Recognition of a lipocalin-like protein by a designed minibinder

An asparagine on a loop of the target, a lipocalin-like domain-containing protein from Acidobacteriaceae, offered both its backbone and its side chain for hydrogen bonds with a 92-residue minibinder. All structures and binding effects described here were computed, not measured, and may be mistaken.

Target sequence: MEQAQPQDFVGTWRLVEYTFHHEDGTVERPWGEDVTGYLLYTPQGYMSANLSPARRNWRFRRARLKAEVPAAEEGGLARLARRGVPRDYIAYSGRFELKDGMIIHHVEVSLFPHWVGLPQHRYYEFCENQLTLRTSSINSGRDRVVAQLRWQRVD

Starting binder: SREEYYAELEEALRLYEEGKITPKELLNRVFKVVDKYYKDPRKASRAQNEDASAILSAGIPVPEVLIYEGGEYDLQAWAQIAPPFFDFAKEQ

Co-folded model of the target and the binder:
């Protein structure tokens, strides 16, 4: 098939699946099966993504975090998680470009501050009205993982 | 136990905050604590990478790659795909 063009990405995409693909073929779902989110690409070369588990809203997630790490016993890495980012949410925006068979997200604003200024390289695959974005293989000790997000065009 | 797990992580963080260990020493201590309490090596590796993400999100320097116990961990790459915190109790 021909090389993808920026206009192939432009539009609105809804998250349908978030998976980790392990070297042994095991498929893991870090947020379970019930996910939601939107990925937008504009004709002007900007992108924006917001995604989370579907049944968790901010109020329920905060209540669960509070119940699991009581303030009086808060310690260790729980303090780091509370400093500015909710668990189980990804949000970032910036510009995008196509290069070397990948789409690159240039993160300019993010829920996770350490993502700002770090380009995110994704392999892409179009199938019907779906777009699948994958990382390269990422070493995780003695395992290798590919993170994958599958999106459905809605416009 | 869950209480012992969090107490050991808190001790490692306190040593770092008191200036007694470096960021790399913090990472190694955290990774060892995870290995002590997680039965499944895949879940242990996942927790280690997510703990490294939490450390990075707090402004503590994290190397791009850590070699730990003969394994290679692409810590910066993992920080871009995983939540910065993994709740041990939810995965037991």
């Amino acid at each position: 098939m021909e090389q993808a063009q920026p206009q192939d990405f432009v539009g609105t995409w809804r998250l349908v699946e978030y998976t980790f693909h392990h070297e042994d073929g095991t498929v893991e779902r870090p947020w379970g099966e019930d996910v939601t989110g939107y990925l937008l690409y504009t004709p002007q070369g900007y992108m924006s993504a917001n995604l989370s588990p579907a049944r968790r809203n901010w109020r329920f997630r905060r209540a669960r975090l509070k119940a699991e790490v009581p303030a009086a016993e808060e310690g260790g890495l729980a303090r780091l998680a509370r400093r500015g980012v909710p668990r189980d949410y990804i949000a970032y925006s910036g510009r995008f470009e196509l290069k070397d068979g990948m789409i690159i997200h240039h993160v300019e604003v993010s829920l996770f501050p350490h993502w700002v200024g770090l380009p995110q390289h994704r392999y892409y695959e179009f199938c019907e009205n779906q777009l699948t974005l994958r990382t390269s293989s990422i070493n995780s000790g003695r395992d290798r993982v590919v993170a994958q997000l599958r999106w459905q065009r809605v416009d | 136990s869950r209480e012992e797990y969090y107490a050991e992580l808190e001790e490692a963080l306190r040593l770092y905050e008191e200036g007694k260990i470096t960021p790399k020493e913090l990472l190694n201590r955290v990774f060892k604590v995870v290995d002590k309490y997680y039965k499944d090596p895949r879940k242990a590796s996942r927790a280690q990478n997510e703990d490294a993400s939490a450390i990075l999100s707090a402004g503590i320097p994290v190397p791009e790659v850590l070699i730990y116990e003969g394994g290679e961990y692409d810590l910066q790459a993992w920080a871009q795909i995983a939540p910065p915190f993994f709740d041990f109790a939810k995965e037991q």

That asparagine, N139, and nearby G141 paired with the binder's second strand. The binder's fourth helix lay against target residues F20, I138 and A147, while its first helix met the stretch from G75 to L80.

The first mutant, E10->V, replaced a glutamate of the first helix that rested against target G75. Against the starting design, it lost heavily on predicted affinity. No reliable bound arrangement emerged. Valine branches close to the backbone and favors helices less than glutamate does, which may have mattered so near the target's main chain.

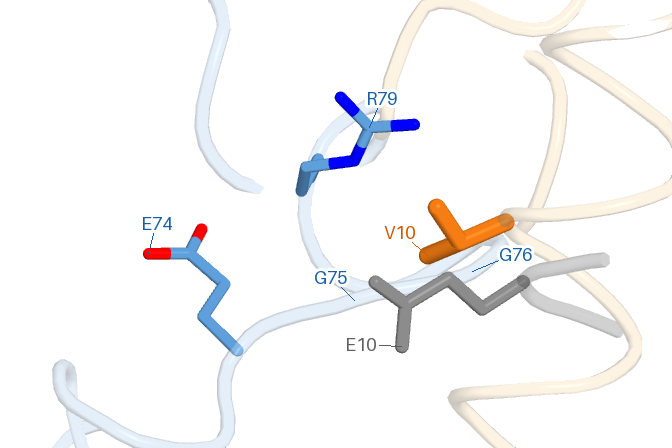
E10->V overlaid on the earlier pose, with the old side chain gray, the new one orange and target E74, G75, G76 and R79 blue. Only one of the repeated predictions is pictured each time, with dashes for its possible hydrogen bonds; a bond that most other predictions lack is treated as absent in the text.

D74->H altered the second-strand aspartate that hydrogen-bonded to both the backbone and side chain of target N139. Next to the starting design, this mutant was predicted to bind far worse, and its placement was uncertain. A larger, mostly neutral ring probably could not reproduce the bonding geometry of a short carboxylate.

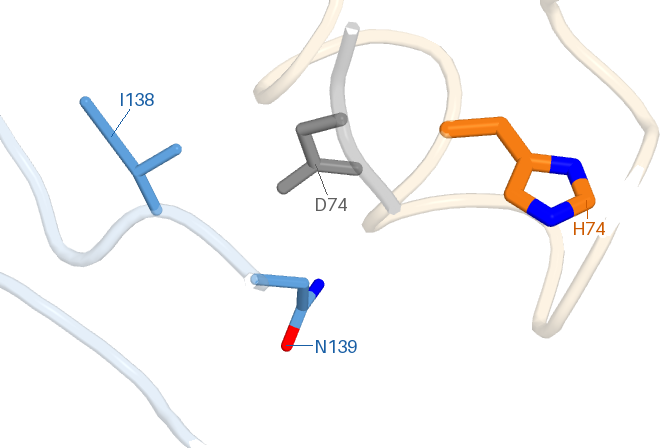
D74->H overlaid on the earlier pose, beside target I138 and N139.

In E17->P/E69->D/K90->E, binder E17 had formed a salt bridge with target R79, E69 had no lasting contact, and K90 lay near the like-charged target R87. The prediction was for much looser binding, with no dependable pose. Proline removed the bridging charge and may have distorted the first helix, although the changes were not tested separately.

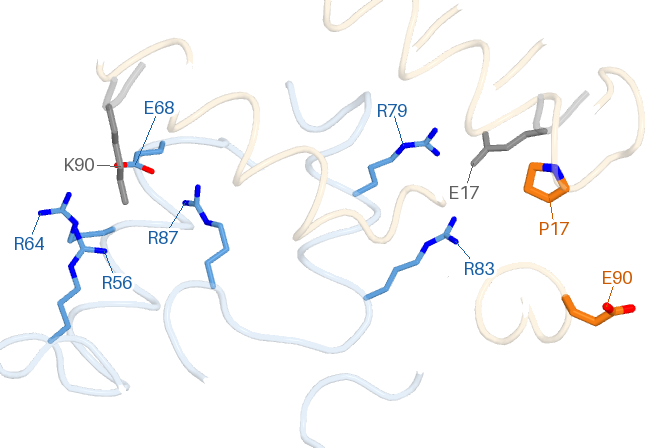
K90->E and E17->P overlaid on the earlier pose, with target residues including E68, R79 and R87.

V30->P/Q80->L/P83->E changed a second-helix valine that grazed target L77, a fourth-helix glutamine against target L118, and a loop proline without a steady partner. It lost by a wide margin on computed affinity and could not be placed with confidence. A proline within the second helix was one plausible cause.

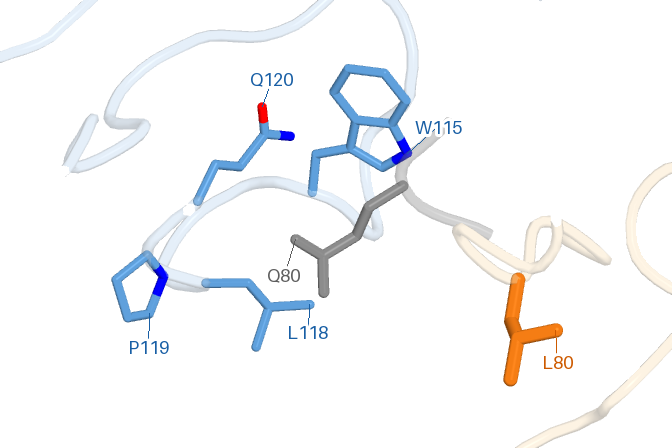
Q80->L overlaid on the earlier pose, near target W115, L118, P119 and Q120.

L9->I/L13->H/D74->L replaced the partner of target N139 and two first-helix leucines, L9 brushing target L77 and L13 meeting target G76 and L80. The mutant was expected to bind far worse than the start. Its contacts were unresolved, but leucine cannot make aspartate's side-chain hydrogen bonds, and histidine may have been too polar beside target L80.

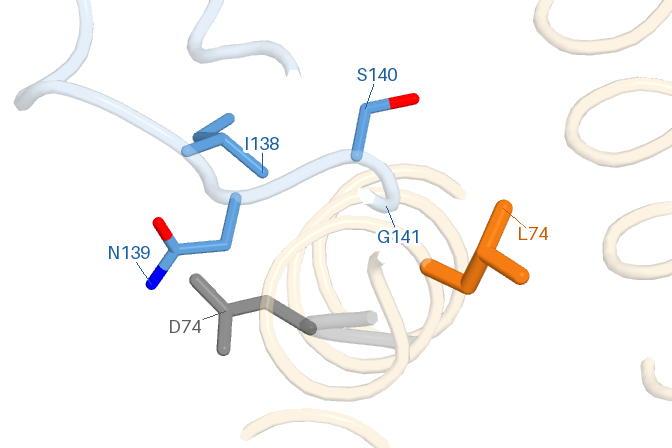
D74->L overlaid on the earlier pose, along target I138 to G141.

In Y6->F/L9->F/F85->I, binder Y6 had no regular partner, L9 just reached target L77, and the loop residue F85 leaned on target R87. Modelled binding was much looser. The binder shifted, with F9 settling against target L77 and I85 left without steady contact. Hydrogen bonds to target N139 and S140 disappeared, as did packing between binder I81 and target F20, suggesting a local gain at the expense of the wider fit.

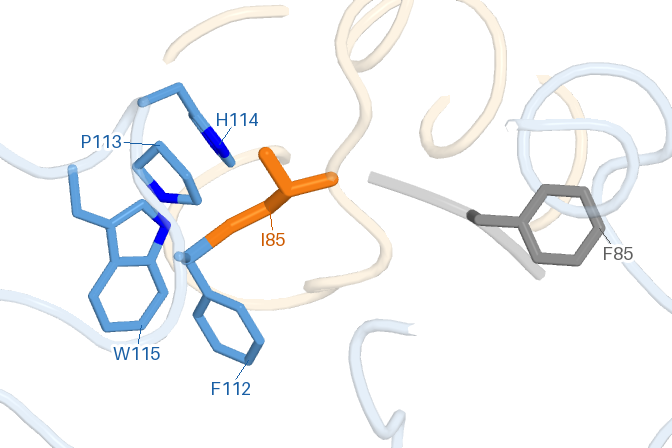
F85->I, with the old binder overlaid on the new pose, near target F112, P113, H114 and W115.

E17->D/D74->E/I81->K altered the partners of target R79 and N139, along with a fourth-helix isoleucine nestled among target F20, I138 and A147. Against the start, it lost badly on predicted affinity, and no trustworthy complex resulted. Placing lysine's charge in a hydrophobic patch was probably costly, and both acids changed their reach.

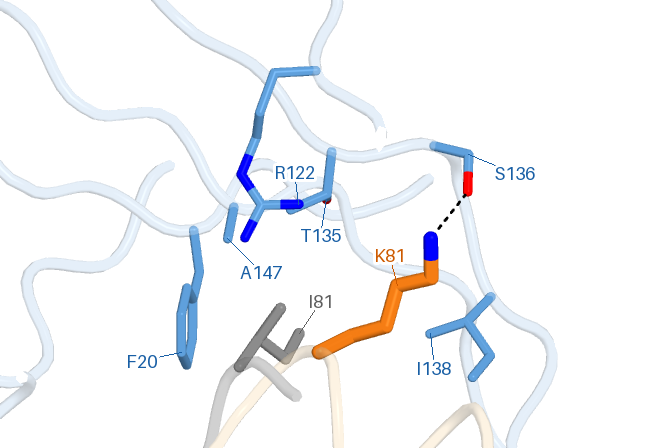
I81->K among target residues including F20, R122, I138 and A147.

E10->I returned to the glutamate beside target G75. This mutant was predicted to bind far worse than the start and had no well-defined pose. Isoleucine shares valine's branching and lack of polarity, so either property could underlie both results.

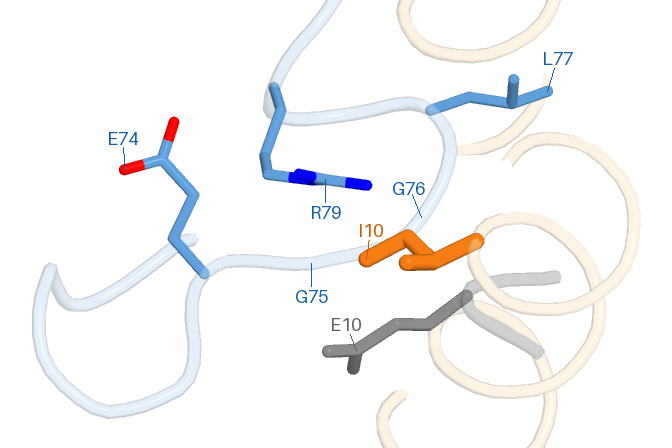
E10->I overlaid on the earlier pose, beside target E74 to L77 and R79.

P83->I changed only the loop proline, which had no steady hold on the target. Computed binding was much looser, and the binder's position became uncertain. The starting contacts did not explain this; proline's rigidity may have shaped the loop after the fourth helix.

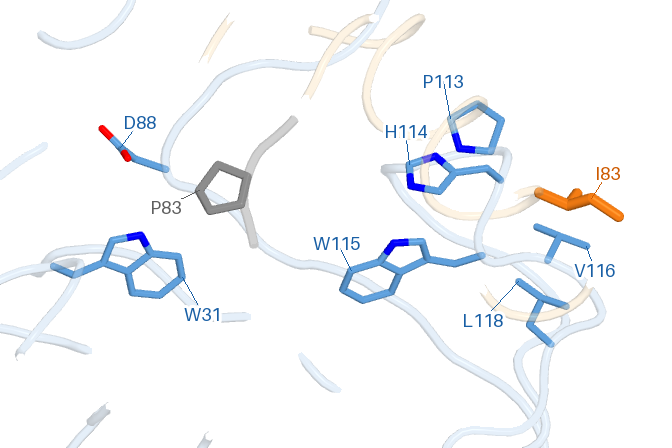
P83->I overlaid on the earlier pose, with target residues including W31, D88, H114 and W115.

E17->L/V30->A/D74->E replaced the glutamate paired with target R79, the valine skimming target L77 and the aspartate bonded to target N139. It fell far behind the start on predicted affinity, without a reliable pose. Loss of the salt bridge, a smaller hydrophobic side chain and an overlong acid could each have contributed.

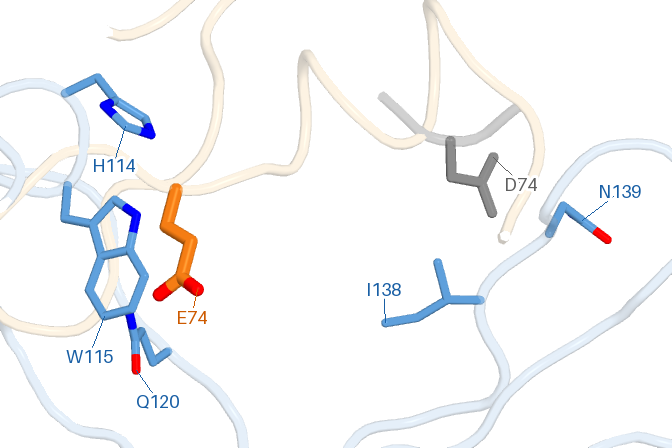
D74->E overlaid on the earlier pose, with target H114, W115, Q120, I138 and N139.

I81->M/P83->N/K90->F changed the isoleucine in the hydrophobic patch, whose backbone bonded to target Y18, together with the loop proline and the lysine near target R87. Next to the start, it was modelled to bind worse. In a shifted pose, M81 still met target F20, I138 and A147, N83 took over the bond to Y18 and touched target W31, and F90 had no steady partner. Binder S45 gained a hydrogen bond to target S140, while binder N49 and W78 lost theirs to that loop. Methionine apparently could fill the patch, but the cause of the decline remained unclear.

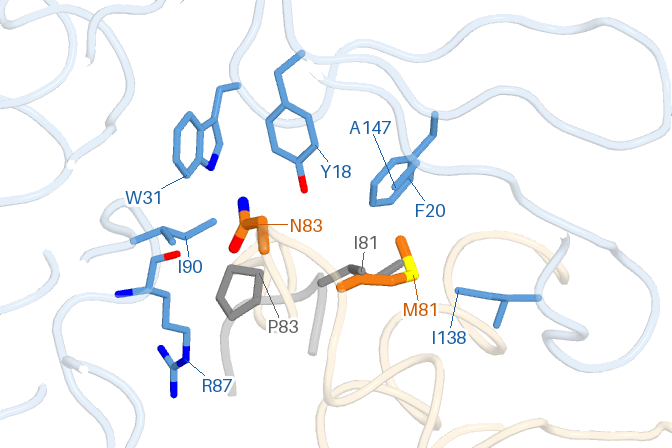
I81->M and P83->N with target residues including Y18, F20, W31, I138 and A147.

Y73->N replaced the second-strand tyrosine lying across target S140 and G141. Much looser binding was predicted, and no clear pose was found. The broad ring probably supported the neighboring backbone pairing with a surface that asparagine could not supply.

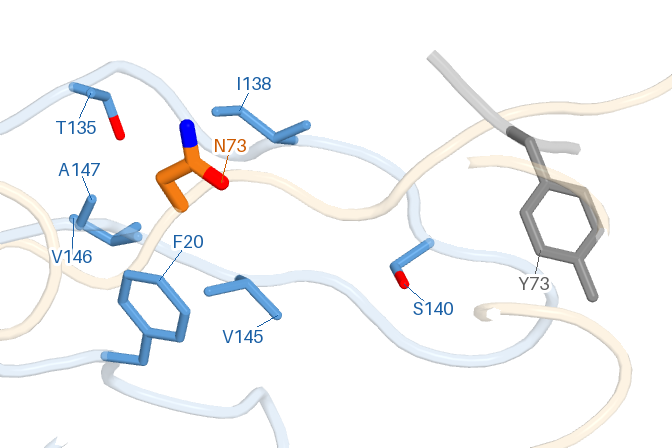
Y73->N overlaid on the earlier pose, with target residues including F20, I138, S140 and V145.

In G71->H/Q76->I/K90->W, second-strand G71 had grazed target G141, fourth-helix Q76 had grazed target L118, and K90 lay near target R87. This mutant won on predicted affinity and became the best design so far, with all three changes carried forward. H71 lay against target G141 and R142, I76 remained marginal, and W90 made no lasting contact. Binder V30 closed on target L77, and S45 again gained a hydrogen bond as N49 and W78 lost theirs. Added packing and relief of charge repulsion were plausible reasons, though no single change could be credited, and earlier mutants lacking K90 had fared poorly.

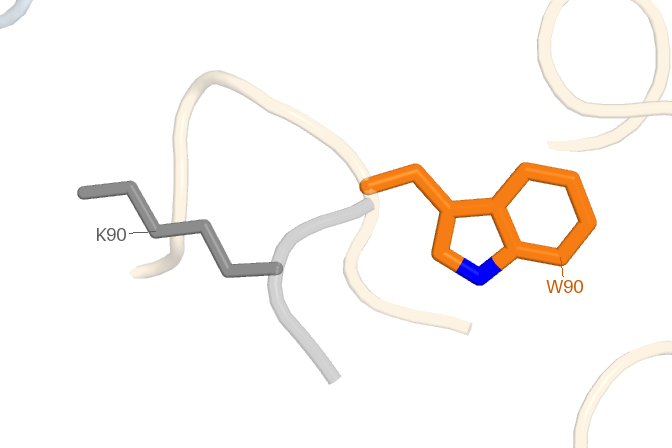
K90->W, with the old binder overlaid on the new pose and no target residue near enough to draw.

F85->R replaced the loop phenylalanine resting on target R87. Next to the best design so far, it was predicted to bind about equally well, and it was not kept. Arginine still lay against R87 despite their like charges, so retained packing may have offset the repulsion.

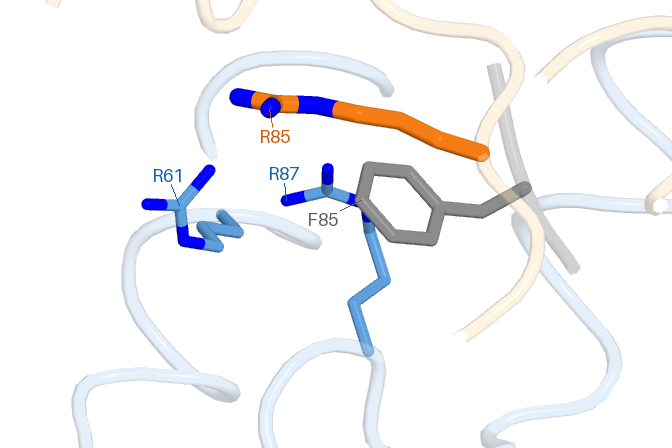
F85->R with target R61 and R87.

A54->M enlarged a third-helix alanine that only just reached target L80. Expected binding was on par with the best design so far, and alanine stayed. Methionine contacted target L77 and L80, but a hydrogen bond from binder Q80 to the backbone of target P119 was lost, perhaps cancelling the gain.

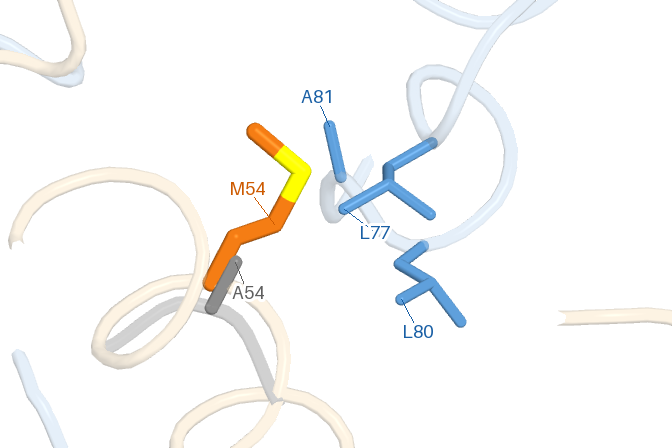
A54->M with target L77, L80 and A81.

Y6->N changed a first-helix tyrosine that by now lay against target G75 and G76 and shared a backbone hydrogen bond with G76. Against the best design so far, the mutant won on computed affinity and was carried forward. Asparagine still touched both glycines, while binder F85 gained packing with target A78 and L80, and binder Q80 with target L118. Some hydrogen bonds and the salt bridge from binder D87 to target R87 were lost. The smaller residue may have let the binder settle more snugly.

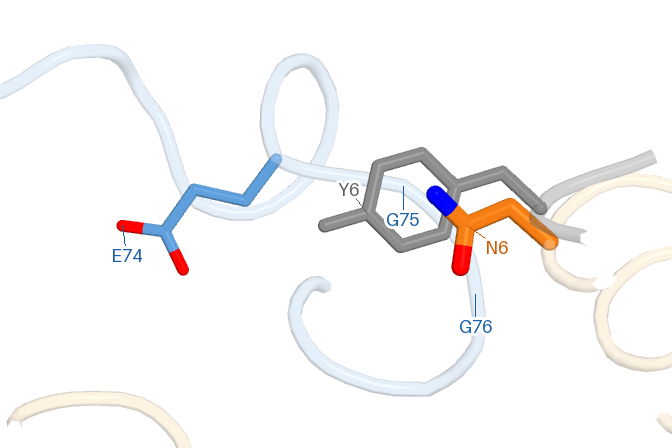
Y6->N beside target E74, G75 and G76.

N6->K replaced that asparagine against target G75 and G76. Next to the best design so far, it was predicted to bind worse, so asparagine remained. Lysine contacted target E74 instead, and binder L9, E10 and L13 each lost an interaction. The long, charged side chain may have drawn the first helix out of position.

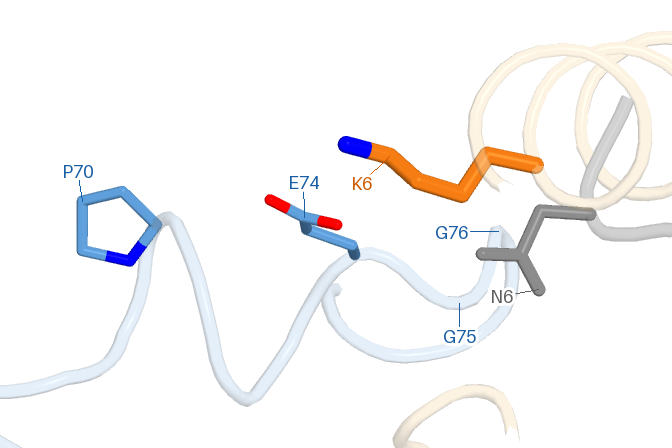
N6->K with target P70, E74, G75 and G76.

The best design overall carried Y6->N/G71->H/Q76->I/K90->W. Its interface was modelled with confidence, and it was predicted to bind far better than the start.

Final binder: SREEYNAELEEALRLYEEGKITPKELLNRVFKVVDKYYKDPRKASRAQNEDASAILSAGIPVPEVLIYEGHEYDLIAWAQIAPPFFDFAWEQ

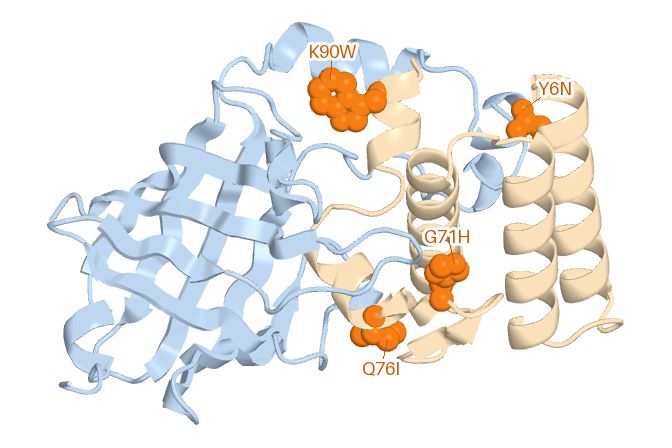
The final complex, with the target pale blue, the binder pale orange and the changed side chains as orange spheres.

The predictions favored a binder strand paired with the target's N139 to R142 loop, bearing a short acid at position 74 and an aromatic ring at 73. Histidine at 71 extended that contact, although it was only tested alongside I76 and W90. Binder position 81 appeared to need a hydrophobic side chain for target F20, I138 and A147, with proline retained at 83. Along target G75 to L80, the favored first helix offered a small polar residue at 6, glutamate at 10, leucines at 9 and 13, and glutamate at 17 for target R79, though positions 9, 13, 17 and 81 were changed only in combination.

The predictions argued against valine or isoleucine at binder position 10, lysine at 6 and, less directly, a charge at 81 or new prolines within helices. Extra bulk at 54 and arginine at 85 were tolerated but brought no predicted gain.